User: What surface does this nanobody cover on its target, a phage head morphogenesis domain-containing protein?

Target: MAKKEIDSASIHANRMAKLNSASSSYGCRTLFMHLSALRPDTRTSHAARHGKLFTADQVREWYARDGNSEGCRCSLVEVLVDEQGVPLAPMLVERARQTFEKMKAKGLGDWTREL

Starting binder: QVQLQESGGGLVQAGGSLRLSCAASRSISAFYSMNWYRQPPGMQRELVATIFLSGRTNYADSVKGRFTISRDRARNTVYLQMNSLKPEDTGVYYCNAKRGLYGDTPDIQYWGQGTQVTVSS

Here is the predicted structure of the unmutated complex.
Amino acid sequence: MAKKEIDSASIHANRMAKLNSASSSYGCRTLFMHLSALRPDTRTSHAARHGKLFTADQVREWYARDGNSEGCRCSLVEVLVDEQGVPLAPMLVERARQTFEKMKAKGLGDWTREL
Amino acid sequence: QVQLQESGGGLVQAGGSLRLSCAASRSISAFYSMNWYRQPPGMQRELVATIFLSGRTNYADSVKGRFTISRDRARNTVYLQMNSLKPEDTGVYYCNAKRGLYGDTPDIQYWGQGTQVTVSS
């Protein structure tokens, strides 16, 4: 079983499709959790977003500027939230925030020191 | 901004109990975690207990089964119930809140001033 595919344009197209197909409204809202690779070479601006929640418009705007879509291997995870923005199943967000702190503590890469 | 005020510290005999409180100046639902840390005399500050947005909790191994973190969202207060206290639990206990979950907001921590807990043998 091979993992594939590191075409930055394909990854970006997949992100955009996810935003457009986001579940709408069953009385819940969808936010998007940003997941970065958290590698030593991860750009600091991308690592800073790991485990944070964004609206679809915020994601579109960010990826439209500063070359943020170029070479980016970050992914998005849909997170359902209530009317106040609180995750309905917060475990995914909690795990992502814990992973960020763990990788930052390793001190490998500029982003761990800049953040 | 955000203020955290601890209370409930004091002197207690080993085997005794204390309940610490941390009142927040704004809704505790704004934080993705609320935490208790302690700093024993002459040592580094260490994490003791966490309560997450979900209500899930986590504890340092040294306090599991003896300490319980809880919250009252209506009062914007987090508690640490400390039972079966030992002299090793002596230290300054700090309340901590973490935010920055939404958008490009920076990661921010808030700290209380601390409350002294002294456990005598």

Advisor: It covers a strand, a helix and a nearby loop. With both chains numbered sequentially, not by an antibody scheme, CDR3 pairs with the backbone of target Leu53, amid the target's positively charged Arg49, Lys52 and Arg97. CDR2 meets the helix around target Glu94, and CDR1 touches Arg97. All structures and binding effects here are computed, so they are plausible estimates rather than measurements.

User: Suppose the first step introduces G100S+D104E in CDR3, where Gly100's backbone hydrogen-bonds to target Lys52 and Asp104 forms a salt bridge with target Arg49. What happens to binding?

Advisor: It would probably weaken greatly. No reliable pose emerges, so contacts cannot explain the loss or assign it to either swap. The starting binder remains the working design.

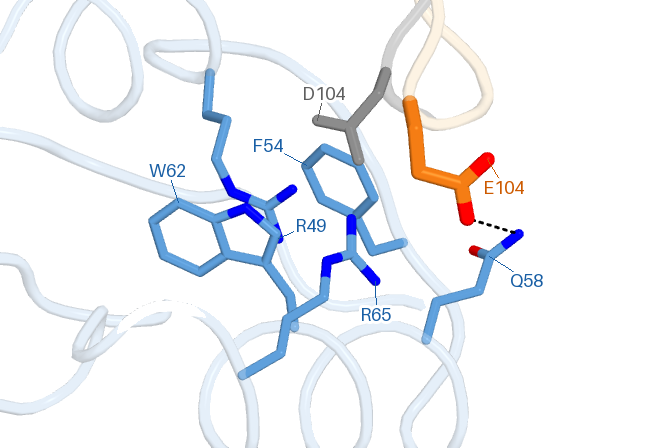
D104E is shown near target Arg49, Phe54 and Gln58, with the old side chain gray, the new one orange and target residues blue. In every panel, a dashed line is a polar contact in that particular model; the text goes by what most predictions agree on, which may be fewer bonds.

User: Binder Gly103 makes a backbone-to-backbone hydrogen bond with target Leu53. Is binding increased, decreased or unchanged by G103S?

Advisor: Decreased, in the prediction. Ser103's backbone bonds to target Lys52 instead, and binder Ser54 loses some helix contacts, though others form elsewhere. A side chain here probably disturbs the close pairing with the strand.

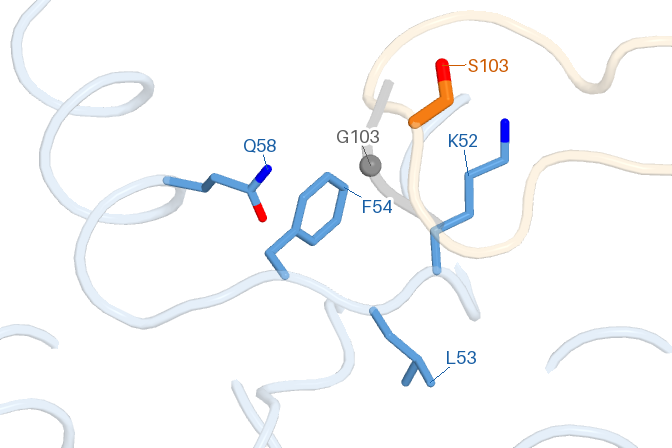
G103S is shown with target Lys52, Leu53 and Phe54.

User: In CDR2, Ser54 rests against target Pro90 and hydrogen-bonds to Glu94 through both backbone and side chain. What's the verdict on S54Y?

Advisor: Unfavourable, with weaker binding predicted. Tyr54 still touches Pro90 but loses the bonds to Glu94. The ring is probably too bulky to let this loop settle against the carboxylate.

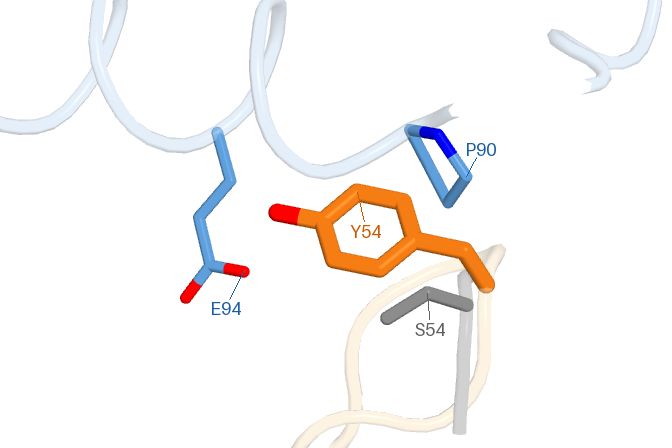
S54Y appears beside target Pro90 and Glu94.

User: Binder Leu53 grazes target Glu94, while binder Leu101 pairs with target Leu53's backbone and lies against that residue, Val93 and Arg97. After L53S+L101W, how well does it bind?

Advisor: Probably far less well than before. The binder cannot be placed with confidence, which leaves the cause unclear. The working design is still the original.

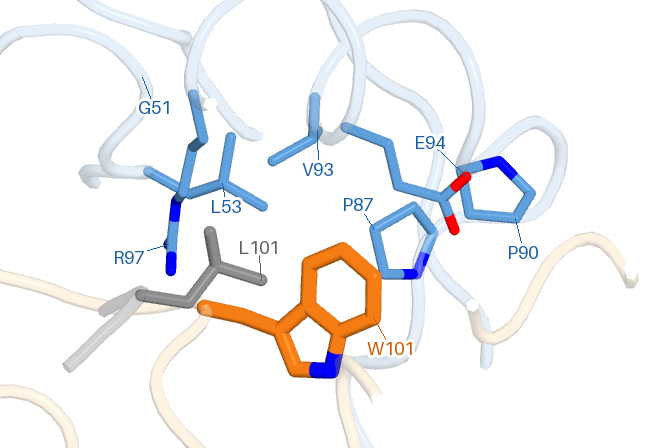
L101W is shown among target Leu53, Pro87, Val93 and Arg97.

User: Suppose G100S+L101W+D104E+Q109H goes into CDR3. The first three original residues contact the target's strand, helix and Arg49 as described, while Gln109 has no lasting contact. What happens?

Advisor: Binding would likely improve, and this becomes the working design. Ser100 hydrogen-bonds to target Lys52 and Arg97. Trp101 keeps the backbone pairing and covers target Val86, Pro87 and Val93. Glu104 keeps the Arg49 bridge and reaches target Phe54 and Gln58, while His109 makes no stable contact.

The broad indole and longer acid plausibly fill the surface better. Yet three of these swaps also appear in steps that fare badly, so context seems to matter, and none earns the credit alone.

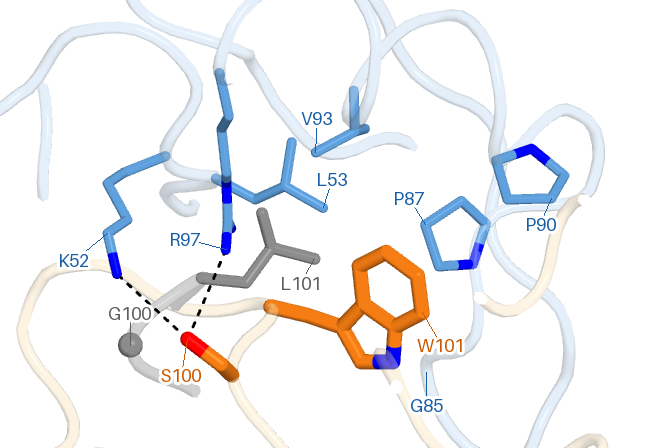
L101W+G100S is shown with target Lys52, Leu53, Pro87, Val93 and Arg97.

User: Binder Asn58, in CDR2, has no consistent target partner. How would you classify N58D?

Advisor: As an increase in predicted binding, so it joins the working design. Asp58 also lacks a partner, and contacts do not explain the gain. Extra negative charge might suit the site's basic residues from a distance.

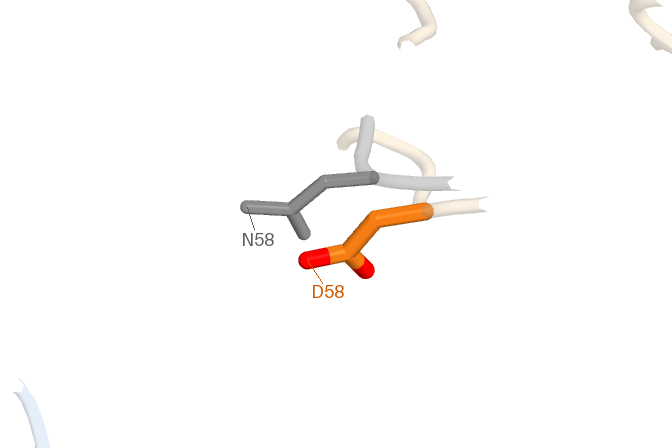
N58D is shown with no target residue near enough to draw.

User: Binder Ser100 now hydrogen-bonds to target Arg97 through both hydroxyl and backbone. What's the verdict on S100G?

Advisor: Unfavourable, as binding is expected to weaken. Only the backbone bond survives, and binder Lys98 comes close to the similarly charged Arg97. This isolated swap suggests the hydroxyl is useful here, so serine stays.

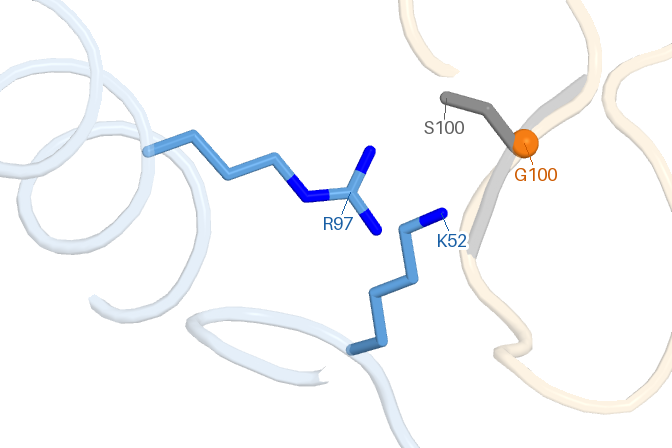
S100G appears beside target Lys52 and Arg97.

User: Binder Phe52 touches target Glu94, binder Leu53 touches Pro90, and Ser54 meets Met91 while bonding to Glu94. Binder Glu104 contacts Arg49, Phe54 and Gln58. After F52L+L53Y+S54T+E104D, how well does it bind?

Advisor: Probably much less well. Tyr53 and Asp104 keep their predecessors' partners, but Leu52 hardly reaches Glu94, and Thr54 touches it without hydrogen bonds. A looser hold on Glu94 is a plausible cause, though the swaps cannot be separated.

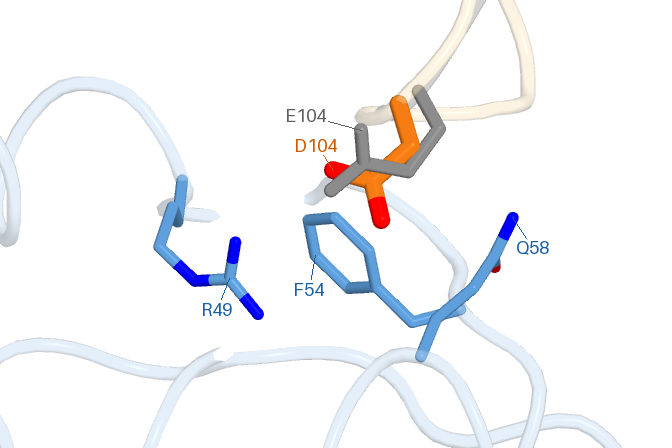
E104D is shown with target Arg49, Phe54 and Gln58.

User: Suppose E104W replaces the glutamate that bridges to target Arg49 and lies along Phe54 and Gln58. What happens to binding?

Advisor: It would probably fall sharply. Trp104 lies against target Leu53, Phe54 and Gln58, but the salt bridge is gone, as are backbone hydrogen bonds from binder Ser54 and Ser100. Nonpolar bulk apparently cannot stand in for the charge pair.

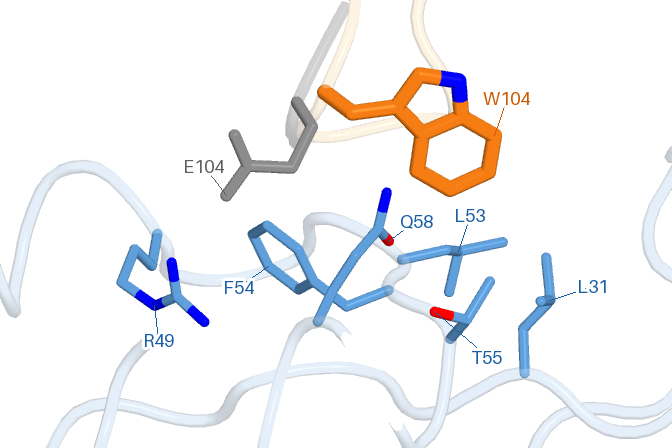
E104W is shown among target Arg49, Leu53, Phe54 and Gln58.

User: Ser29 in CDR1 just brushes target Val86, and Lys98 in CDR3 has no regular contact. Is binding increased, decreased or unchanged by S29A+K98F?

Advisor: Increased, by prediction, and both swaps enter the working design. Ala29 still only brushes Val86 and Phe98 finds no steady partner, so contacts offer no explanation. Removing a positive charge near target Arg97 may help, but neither swap is tested alone.

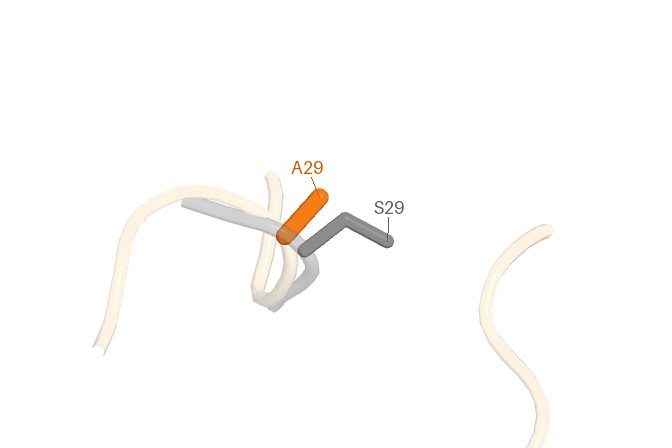
S29A is shown with no target residue within drawing range.

User: Tyr32 in CDR1 leans on target Glu94 and Arg97, and binder Ser100 hydrogen-bonds to Lys52 and Arg97. What's the verdict on Y32N+S100R?

Advisor: Strongly unfavourable, with much weaker binding predicted and no dependable pose. Losing the ring could cost packing, and arginine between basic target residues could be repelled, but both ideas are inferences.

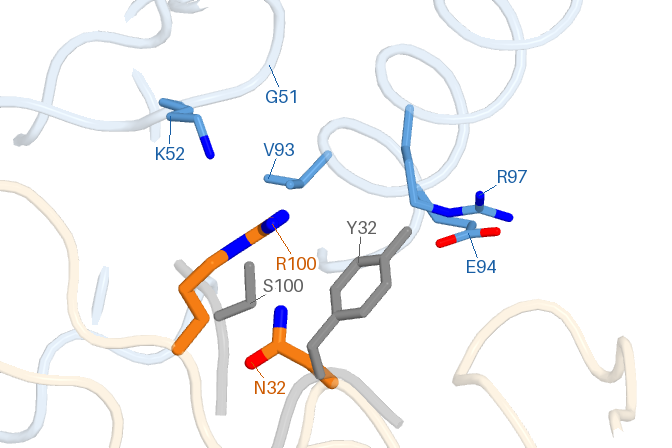
Y32N+S100R is shown with target Lys52, Glu94 and Arg97.

User: Binder Ser54 bonds to target Glu94, and binder Gly103 pairs with target Leu53. After S54N+G103M, how well does it bind?

Advisor: Probably far less well than before. The modelled placement is too uncertain to read contacts from. Both swaps enlarge small residues whose backbones approach the target, so crowding is a reasonable guess.

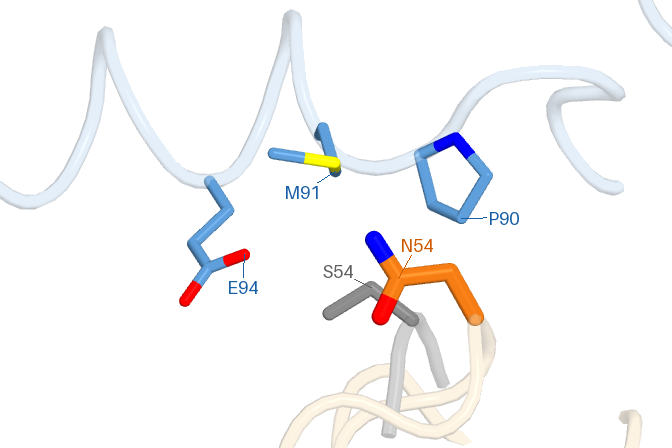
S54N appears beside target Pro90, Met91 and Glu94.

User: Suppose G103R alone replaces that glycine paired with target Leu53. What happens?

Advisor: Binding would likely weaken greatly. Arg103 lies against target Lys52 and Phe54, but the backbone bond disappears, as it does with serine. This again suggests little room for a side chain, and positive charge beside Lys52 may add to the cost.

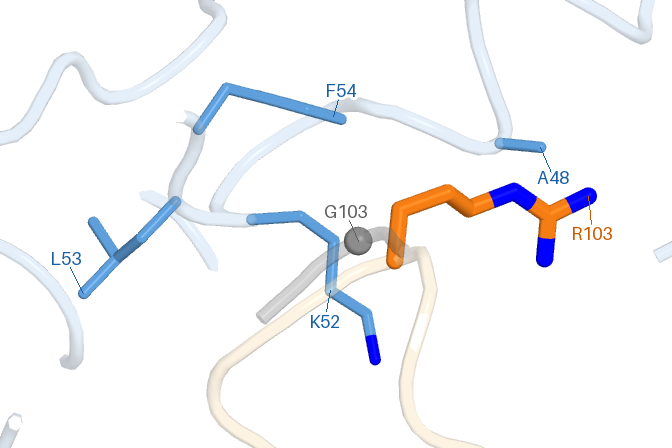
G103R is shown with target Lys52, Leu53 and Phe54.

User: Binder Phe52 presses against target Glu94 while binder Ser54 hydrogen-bonds to it. How would you classify F52H+S54Y?

Advisor: As a large decrease in expected binding, without a trustworthy pose. S54Y alone loses the Glu94 bonds in an earlier step and may do so here. The histidine's share is unknown.

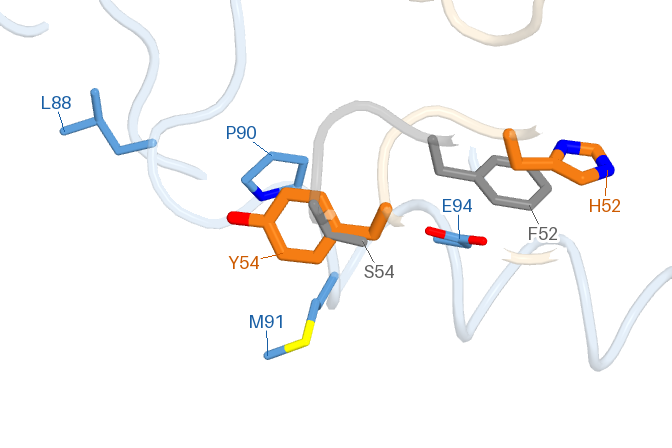
F52H+S54Y is shown near target Pro90, Met91 and Glu94.

User: What's the verdict on F52D+L53F, where binder Phe52 meets target Glu94 and binder Leu53 sits on target Pro90?

Advisor: Very unfavourable, with far weaker computed binding and no settled placement. Aspartate would remove the ring and bring negative charge toward Glu94, a plausible repulsion, although the larger Phe53 could also contribute.

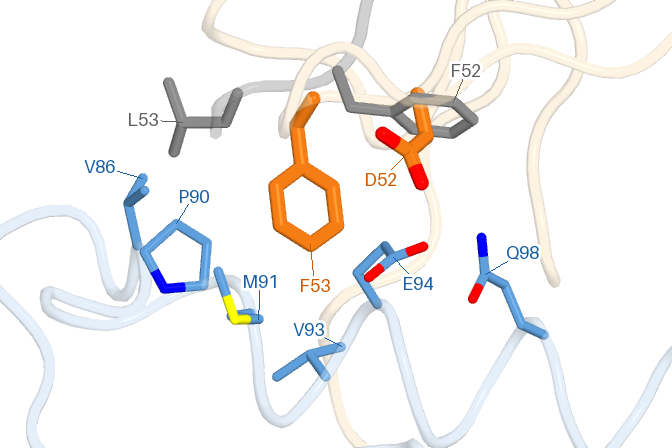
F52D+L53F is shown with target Val86, Pro90, Glu94 and Gln98.

User: Binder Tyr102 contacts target Leu31 and Gly85, hydrogen-bonding to the latter's backbone. Binder Phe52 and Ser54 hold Glu94, and Glu104 bridges to Arg49. After F52Y+S54T+Y102L+E104G, how well does it bind?

Advisor: Probably much less well. Tyr52 and Thr54 still engage Glu94, though without the backbone bond. Leu102 loses the Gly85 bond, Gly104 loses the salt bridge, and both only skim the target. The CDR3 losses look the likelier cause, but this step cannot prove it.

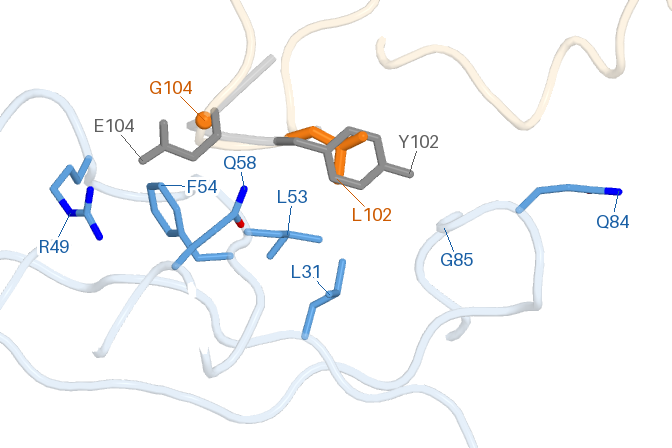
Y102L+E104G is shown with target Leu31, Arg49, Phe54 and Gly85.

User: Suppose S100Y replaces the serine bonded to target Lys52 and Arg97. What happens to binding?

Advisor: It would probably drop steeply. Tyr100 bonds to the backbone of target His50 and Gly51 and touches Gly51, Lys52, Val93 and Arg97. However, the serine's bonds vanish, and binder Glu104 leaves target Phe54 and Gln58. The ring seems to gain its contacts by displacing the loop.

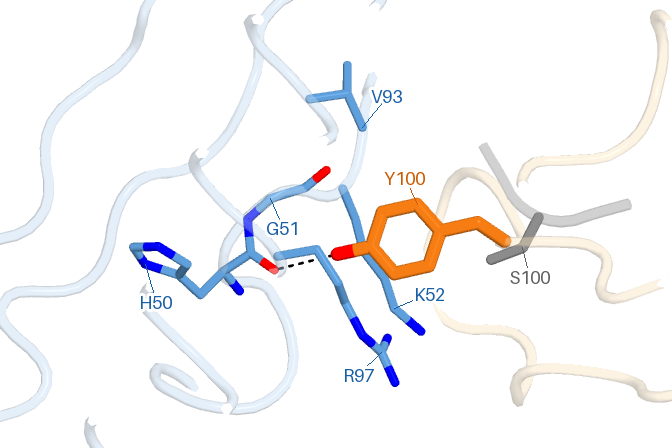
S100Y is shown among target His50, Gly51, Lys52 and Arg97.

User: Which design is best overall?

Advisor: The working design carrying S29A+N58D+K98F+G100S+L101W+D104E+Q109H. It is predicted to bind far better than the start, with a confidently modelled interface.

Final binder: QVQLQESGGGLVQAGGSLRLSCAASRSIAAFYSMNWYRQPPGMQRELVATIFLSGRTDYADSVKGRFTISRDRARNTVYLQMNSLKPEDTGVYYCNAFRSWYGETPDIHYWGQGTQVTVSS

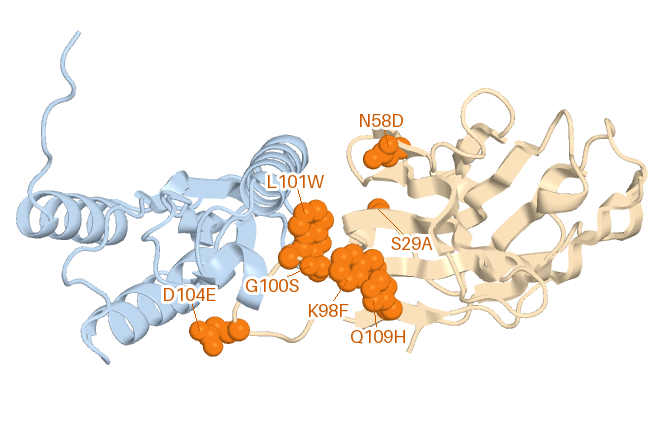
The whole final complex shows the target in pale blue and the binder in pale orange, with side chains that differ from the start as orange spheres.

User: What does this target want from a binder?

Advisor: The predictions favour a CDR3 whose backbone pairs with target Leu53 through positions 101 and 103, with glycine at 103. Around that pairing, they favour a small hydroxyl at 100 for target Lys52 and Arg97, tyrosine at 102 for Leu31 and Gly85, and an acid at 104 for Arg49. Position 101 suits a hydrophobic side chain, though tryptophan is supported only alongside its companion swaps.

On the helix, they favour surrounding target Glu94 with the binder's aromatic Tyr32 and Phe52, small hydrogen-bonding Ser54 and salt-bridging Arg56, while binder Leu53 covers Pro90. A more negative charge outside the direct contacts may also help.

They argue against side chains at binder position 103, bulk at 54 or 100, and loss of the acid at 104. New packing tends not to pay here when it costs an existing hydrogen bond or salt bridge.